# Fitting a nanobody to a glycerol operon regulatory protein

The target was the glycerol operon regulatory protein from Nesterenkonia, or possibly one domain of it: MTEQQGSGEAAAPGATTGAAMPSATTPGTTAPSPVTPKTARRRAAGVQSVDRALEILEVIHAHGGQLSLSELATQTGLPAPTAHRLLRTMIAKGYIRQLANRSYCLGEKLILLGEAAAARA

The starting binder was a nanobody of 121 residues: QVQLVESGGALVQPGGSLRLSCAASGFTSSIDVMRWYRQAPGKEREWVAGINLKRGVISYEDSVEGRFTISRDDARNTVYLQMNSLKPEDTAVYYCAATIYLSLGRKAEYWGQGTQVTVSS

Modelled complex:
Amino acid sequence: MTEQQGSGEAAAPGATTGAAMPSATTPGTTAPSPVTPKTARRRAAGVQSVDRALEILEVIHAHGGQLSLSELATQTGLPAPTAHRLLRTMIAKGYIRQLANRSYCLGEKLILLGEAAAARA
Amino acid sequence: QVQLVESGGALVQPGGSLRLSCAASGFTSSIDVMRWYRQAPGKEREWVAGINLKRGVISYEDSVEGRFTISRDDARNTVYLQMNSLKPEDTAVYYCAATIYLSLGRKAEYWGQGTQVTVSS
Repeated sequence: MTEQQGSGEAAAPGATTGAAMPSATTPGTTAPSPVTPKTARRRAAGVQSVDRALEILEVIHAHGGQLSLSELATQTGLPAPTAHRLLRTMIAKGYIRQLANRSYCLGEKLILLGEAAAARA
Repeated sequence: QVQLVESGGALVQPGGSLRLSCAASGFTSSIDVMRWYRQAPGKEREWVAGINLKRGVISYEDSVEGRFTISRDDARNTVYLQMNSLKPEDTAVYYCAATIYLSLGRKAEYWGQGTQVTVSS
């Protein structure tokens, strides 16, 4: 077997058995929009906003510590205006900083929180 | 084992159009985000456009918005970049990248080999 190297990658025939990859993702666009018959429920919105803000932090971390607004919107799947509003709040609280090139990176508040968390581990 | 294969790059005249393809195979998990990057001679690689396959959000870099369009064909596990009104400045090697988000802010990232687009008279 030349598998001795490279071969066998059987050229990945294993097109995933999930024949739906990435095709299964199409449904996401038709998901009943949370056209939110429950827009009156502030608690649901609050939870969602927390989830979104945390996701922004995680996505920036996953991508080397900085991303532009457009890239953030794509990576999080948030509309750009929504992502921008969240970013402004997070900047005001020290969780995000905007760089000179207009990208966004993690802010110094996270260092302080991380040190506290590490001290208890 | 997993592969992203770009195709469709060619030589075209200014004002022309091309459609690039990025075919995904061998993936056992569904892809979260597909992105197009480009690298012109002597320049750094830059993000061009992206689509979040789970939530449907699409974003473009400013200089291509209105001229380039991402689309998807789930049956073929392929994402396309339709490039219209091409300019000499669009000359570059175009790369496709896929992101799969994992727990705890981690990701797996995959890149294609690139396809050359040349716009010249």

The site lay mostly on helices, taking in target residues Val59, Ala62 and His63 and a stretch from Ser70 to Ala80, with a short loop at Gly77, Leu78 and Pro79. Numbers follow each sequence rather than an antibody scheme. Every structure and binding outcome here came from a predictive model, and none was measured.

## Where CDR2 and CDR3 met the helices

The first step changed the binder's glycine 50 to histidine and tyrosine 101 to valine. Gly50, in CDR2, had only grazed target Thr74, while Tyr101, in CDR3, had rested against target Val59 and Gln75 and hydrogen-bonded to His63 and Gln75. Predicted affinity decreased sharply, and no reliable pose emerged. Crowding at position 50 or loss of the tyrosine's ring and hydroxyl could each have been responsible.

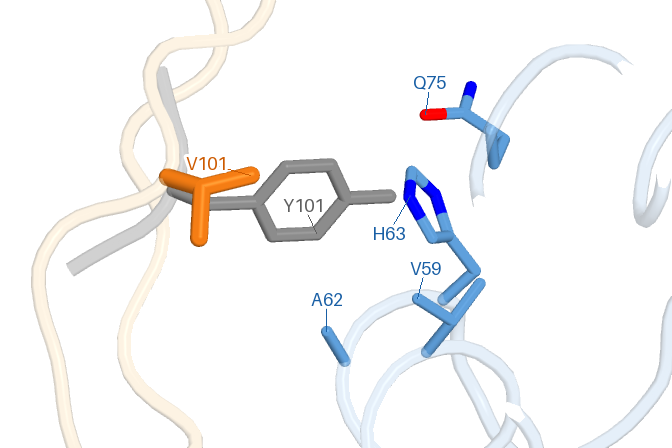
Tyrosine 101 to valine on the earlier pose, with the old side chain gray, the new one orange, and target Val59, Ala62, His63 and Gln75 blue. Each close-up shows one of several predicted models, with close polar atoms joined by dashes; the text goes by what most predictions agree on, which may be fewer bonds.

Next came serine 59 to histidine, replacing a CDR2 residue that touched target Ser70 and hydrogen-bonded to Thr74. Computed binding stayed about level, so the starting sequence remained the working design. In a shifted pose, the histidine reached target Ala73, Thr74, Pro79 and Ala80 and bonded to the backbone of Leu78. Target Glu71 gained polar links to binder Arg35 and Tyr37 but lost its contact with Trp47. A busier interface had brought no clear gain.

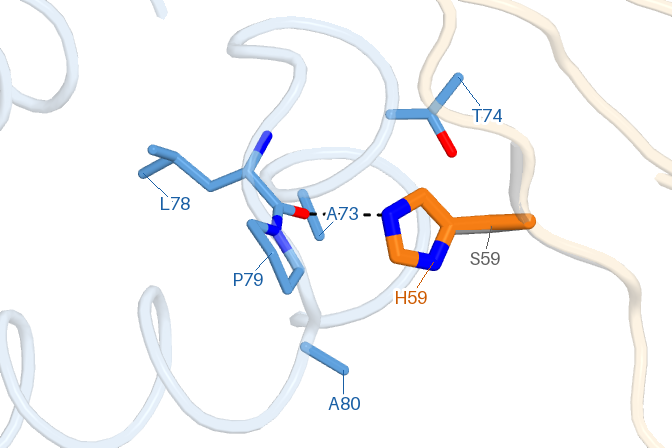
Serine 59 to histidine, beside target Ala73, Thr74, Leu78, Pro79 and Ala80.

The following step paired serine 59 to histidine with threonine 99 to asparagine. The threonine, in CDR3, had just brushed target His63 and Gln75. The calculation favored this pair, and both edits entered the working design. His59 made the same contacts as in the previous step, binder Tyr37 again bonded to target Glu71, and Asn99 formed a hydrogen bond to target Gln75. Since histidine alone had made little difference, the asparagine's longer polar reach probably tipped the balance.

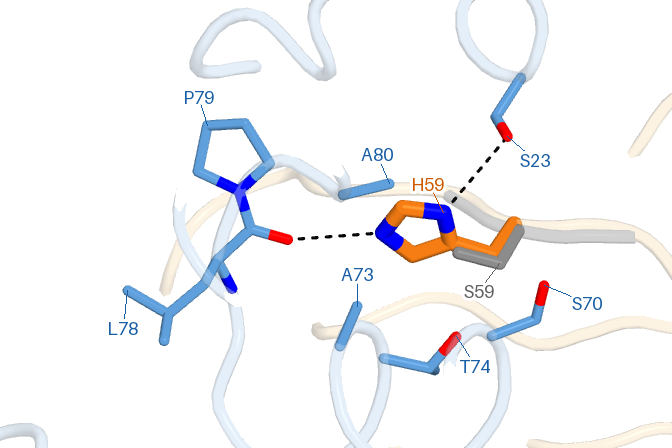
Serine 59 to histidine, with target residues including Ser70, Thr74, Leu78 and Pro79.

## The CDR1 rim and the surface facing Thr74

In CDR1, isoleucine 31 to leucine altered a residue with no lasting target contact. The variant scored alongside the working design and was not kept. Although the pose was different, leucine found no steady partner either.

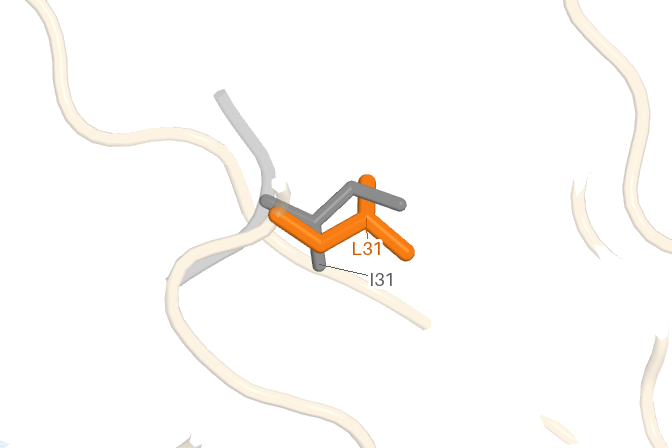
Isoleucine 31 to leucine, with no target residue near enough to draw.

Then glycine 50 to asparagine was combined with histidine 59 to alanine. The glycine had skimmed target Thr74, and the histidine had covered the patch around Ala73, Thr74 and Pro79. Computed binding went down steeply, and the binder could not be placed with confidence. Alanine lacked the histidine's reach, but a small serine had been tolerated there, which cast more suspicion on the added side chain at position 50.

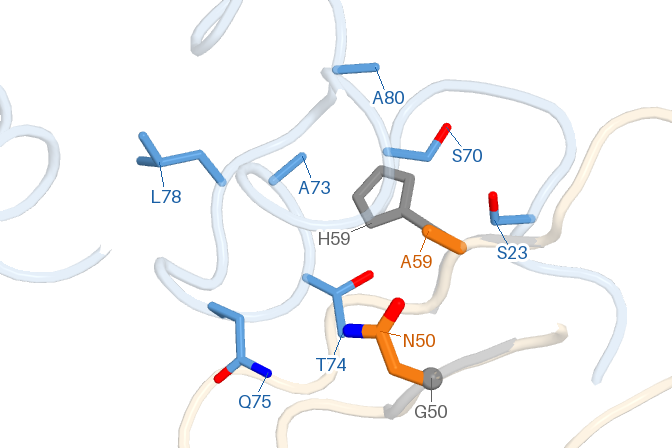
Histidine 59 to alanine and glycine 50 to asparagine on the earlier pose, near target Ser70, Ala73, Thr74 and Gln75.

Back in CDR1, threonine 28 to leucine changed another residue without a steady hold on the target. Predicted affinity increased, and Leu28 joined the working design. The pose shifted, yet leucine made no lasting contact, so the contacts did not explain the gain.

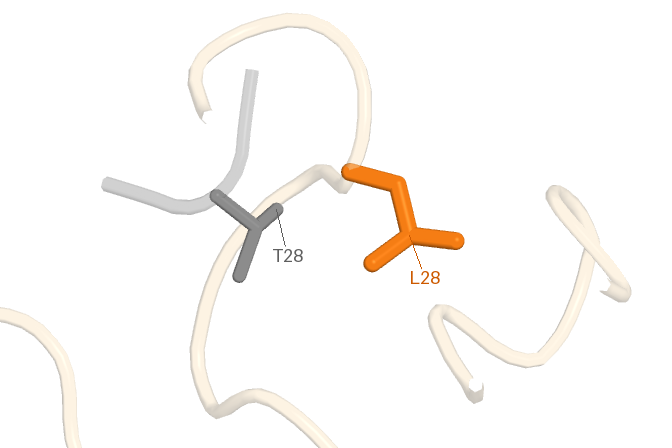
Threonine 28 to leucine, with no target residue in drawing range.

Glycine 50 to tyrosine was then made alone, at the same glancing contact with target Thr74. It scored far below the working design, with no dependable pose. Here position 50 was isolated: the target helix probably lay so close that it needed the space glycine left empty.

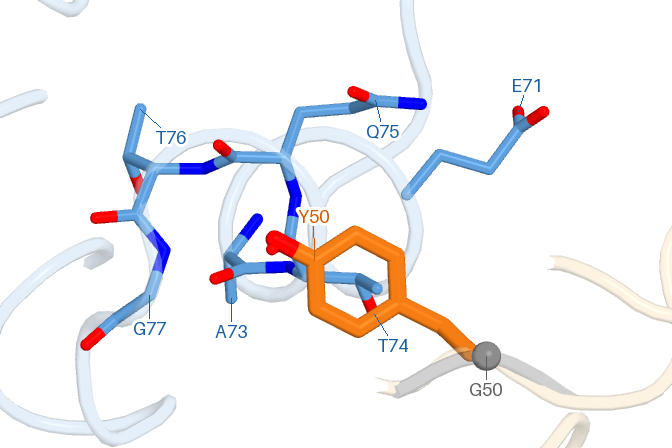
Glycine 50 to tyrosine on the earlier pose, facing target Glu71 and Ala73 through Gly77.

## Around Gln75 and the end of its helix

Asparagine 99 to threonine put the original residue back in place of one that hydrogen-bonded to target Gln75. The calculation disfavored the reversal. Threonine again made only faint contact with target His63 and Gln75, supporting the idea that the asparagine's bond mattered.

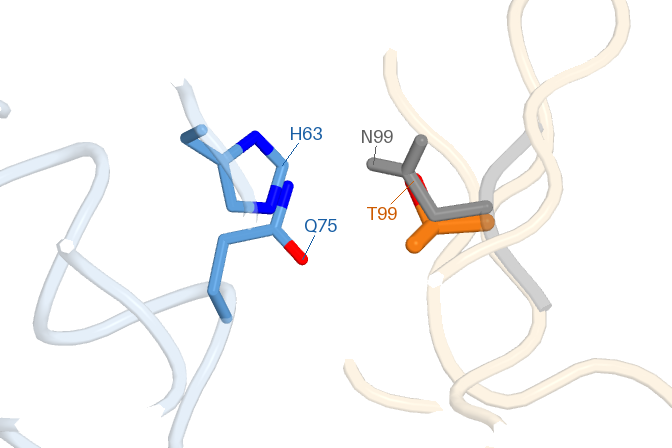
Asparagine 99 to threonine, beside target His63 and Gln75.

The next step changed asparagine 52 to serine and arginine 55 to threonine, both in CDR2. Asn52 had bonded to the backbone of target Thr74 and Gln75. Arg55 had bonded to the backbone of target Thr76 and formed a salt bridge with Glu55, and both binder residues had leaned on target Gly77. Predicted affinity decreased greatly, leaving no trustworthy pose. Helix ends expose backbone carbonyls, and the shorter side chains may have failed to reach them, though the two edits could not be separated.

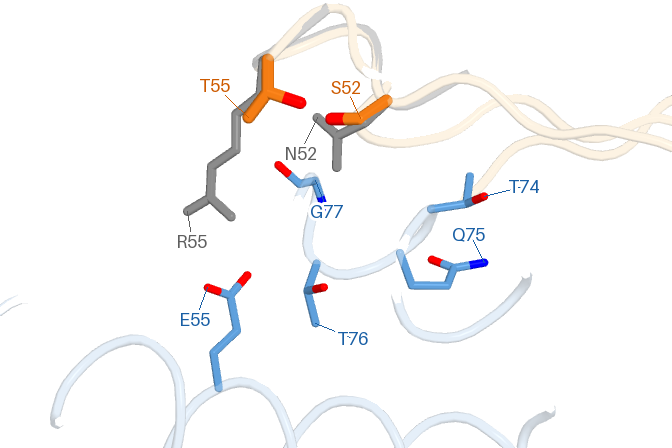
Asparagine 52 to serine and arginine 55 to threonine on the earlier pose, with target Glu55 and Thr74 through Gly77.

Arginine 35 to glutamine then came together with glycine 50 to leucine. Arg35, in CDR1, had lightly touched target His63 and Gln75, much as Gly50 touched Thr74. The pair was strongly disfavored by the calculation, and no convincing complex formed. That fitted the pattern of crowding at position 50, while leaving the glutamine's effect unknown.

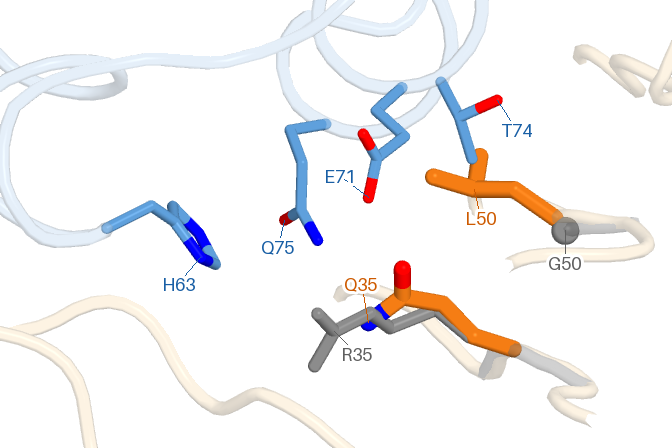
Glycine 50 to leucine and arginine 35 to glutamine on the earlier pose, near target His63, Glu71, Thr74 and Gln75.

Arginine 35 to glutamine was next made by itself, at that same light contact with target His63 and Gln75. Computed binding went up, and the working design took on Gln35. The glutamine hydrogen-bonded to target Gln75, and the shifted pose brought framework Trp47 against target Thr74. A neutral amide apparently suited this spot better than a long, charged side chain. The result also pointed to Leu50 as the cause of the previous loss.

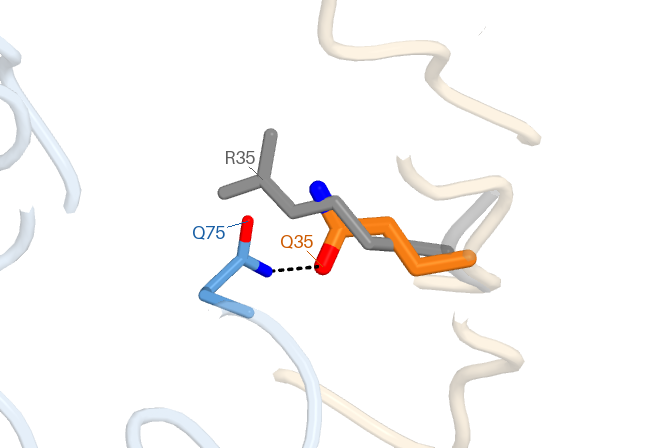
Arginine 35 to glutamine, beside target Gln75.

## The flanks of the CDRs

Serine 29 to proline, in CDR1, and tyrosine 110 to histidine, in CDR3, changed residues that had no persistent target contact. Predicted affinity was essentially unchanged, and neither edit was retained. The pose moved, but neither new residue engaged the target.

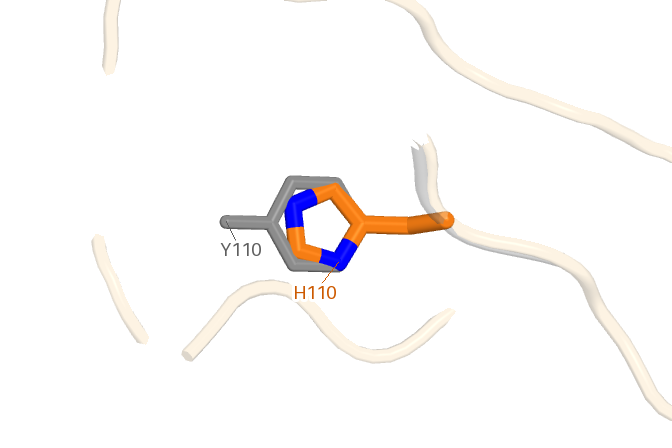
Tyrosine 110 to histidine, with no target residue close enough to show.

Isoleucine 58 to asparagine concerned a CDR2 residue that also lacked a steady partner, although both its neighbours touched the target. It scored about even with the working design and was set aside. Asparagine gained no stable contact, perhaps because this position faced away from the site.

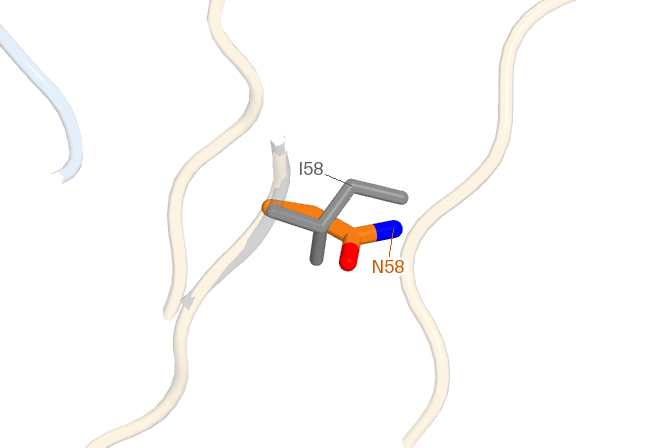
Isoleucine 58 to asparagine, with no target residue nearby to draw.

## The side chain and backbone of Gln75

Another step combined phenylalanine 27 to valine with asparagine 99 to phenylalanine. Phe27 had made no regular target contact, whereas Asn99 had bonded to target Gln75. Computed binding went down. The new ring lay against target His63 and Gln75, and binder Lys107 bonded to the backbone of target Ala62. However, Gln75 lost its hydrogen bonds to binder positions 35 and 99, and Trp47 left target Thr74. Packing seemed a poor substitute for those bonds, although Val27 may also have disturbed CDR1.

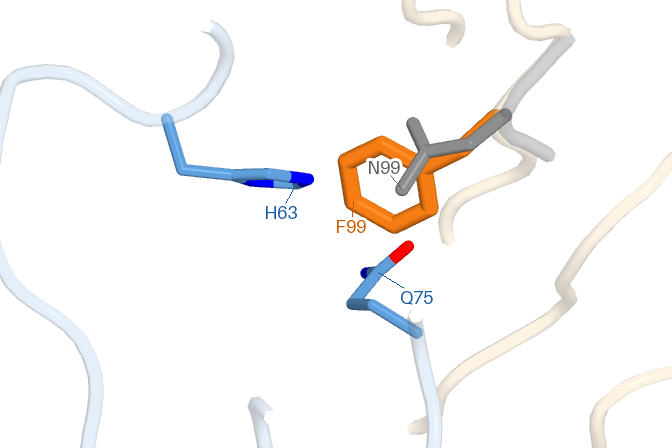
Asparagine 99 to phenylalanine, next to target His63 and Gln75.

Asparagine 52 to tyrosine replaced the amide that bonded to the backbone of target Thr74 and Gln75 and sat against Gly77. The variant scored far below the working design. No pose was reliable, but the bulky ring probably could not fit there or reproduce those bonds.

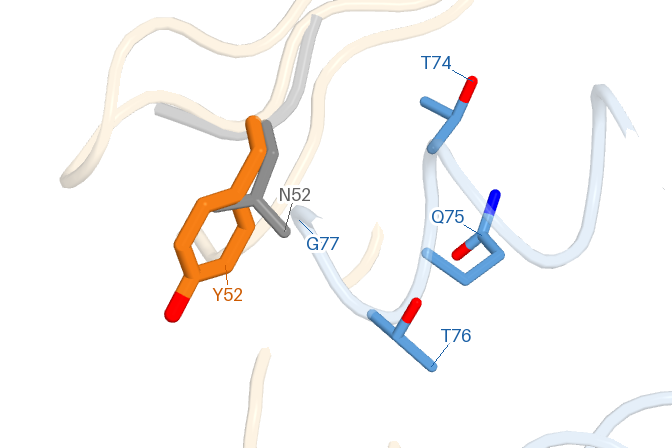
Asparagine 52 to tyrosine on the earlier pose, with target Thr74 through Gly77.

Asparagine 52 to leucine put a similarly sized, nonpolar side chain at those same backbone contacts. Predicted affinity again decreased sharply, and the binder's placement was uncertain. Leucine cannot hydrogen-bond through its side chain, so together with the serine and tyrosine variants it suggested a need for both asparagine's size and its polarity.

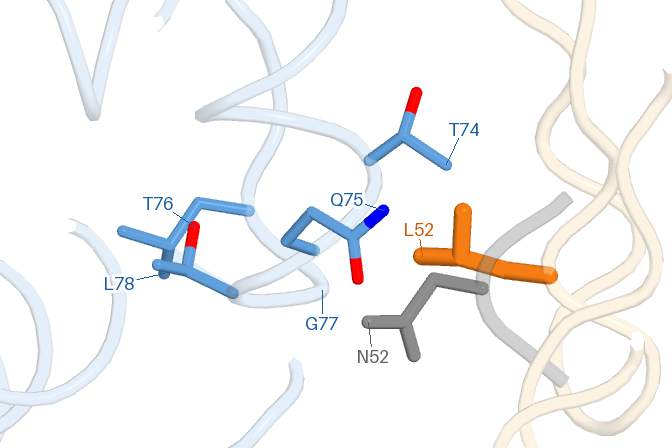
Asparagine 52 to leucine, with target Thr74 through Leu78.

## The whole interface

The best design overall carried threonine 28 to leucine, arginine 35 to glutamine, serine 59 to histidine and threonine 99 to asparagine. It scored far above the start, with moderate confidence in its predicted interface.

Its sequence was: QVQLVESGGALVQPGGSLRLSCAASGFLSSIDVMQWYRQAPGKEREWVAGINLKRGVIHYEDSVEGRFTISRDDARNTVYLQMNSLKPEDTAVYYCAANIYLSLGRKAEYWGQGTQVTVSS

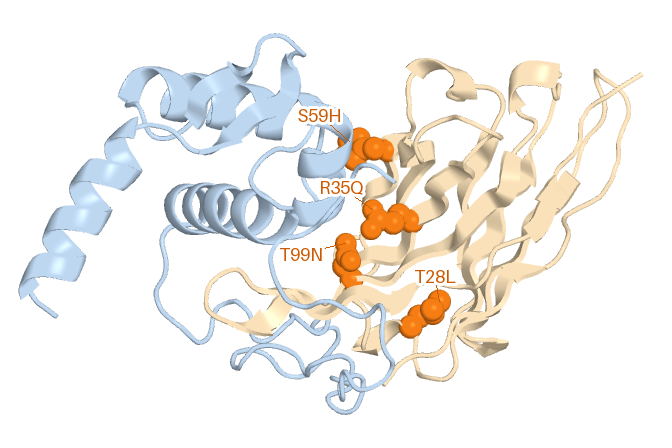
The final complex, with the target pale blue, the binder pale orange, and side chains that differ from the start as orange spheres.

So what did this target want? The predictions favored hydrogen-bonding partners around target Gln75: neutral amides at binder positions 35 and 99, and asparagine at 52 for the backbone at the helix end. Binder Tyr101 also bonded to target His63 and Gln75, though it was never changed alone. Binder Val33, Trp47, Arg55, Val57, His59 and Lys107 supplied the surrounding packing, and Leu28 was favored for no visible reason.

The predictions argued against a bulky or nonpolar residue at position 52, and against giving up the hydrogen bond at 99. They also consistently favored glycine at 50, where every variant with a side chain fared far worse. That residue hardly touched the target, and its likely contribution was to leave room.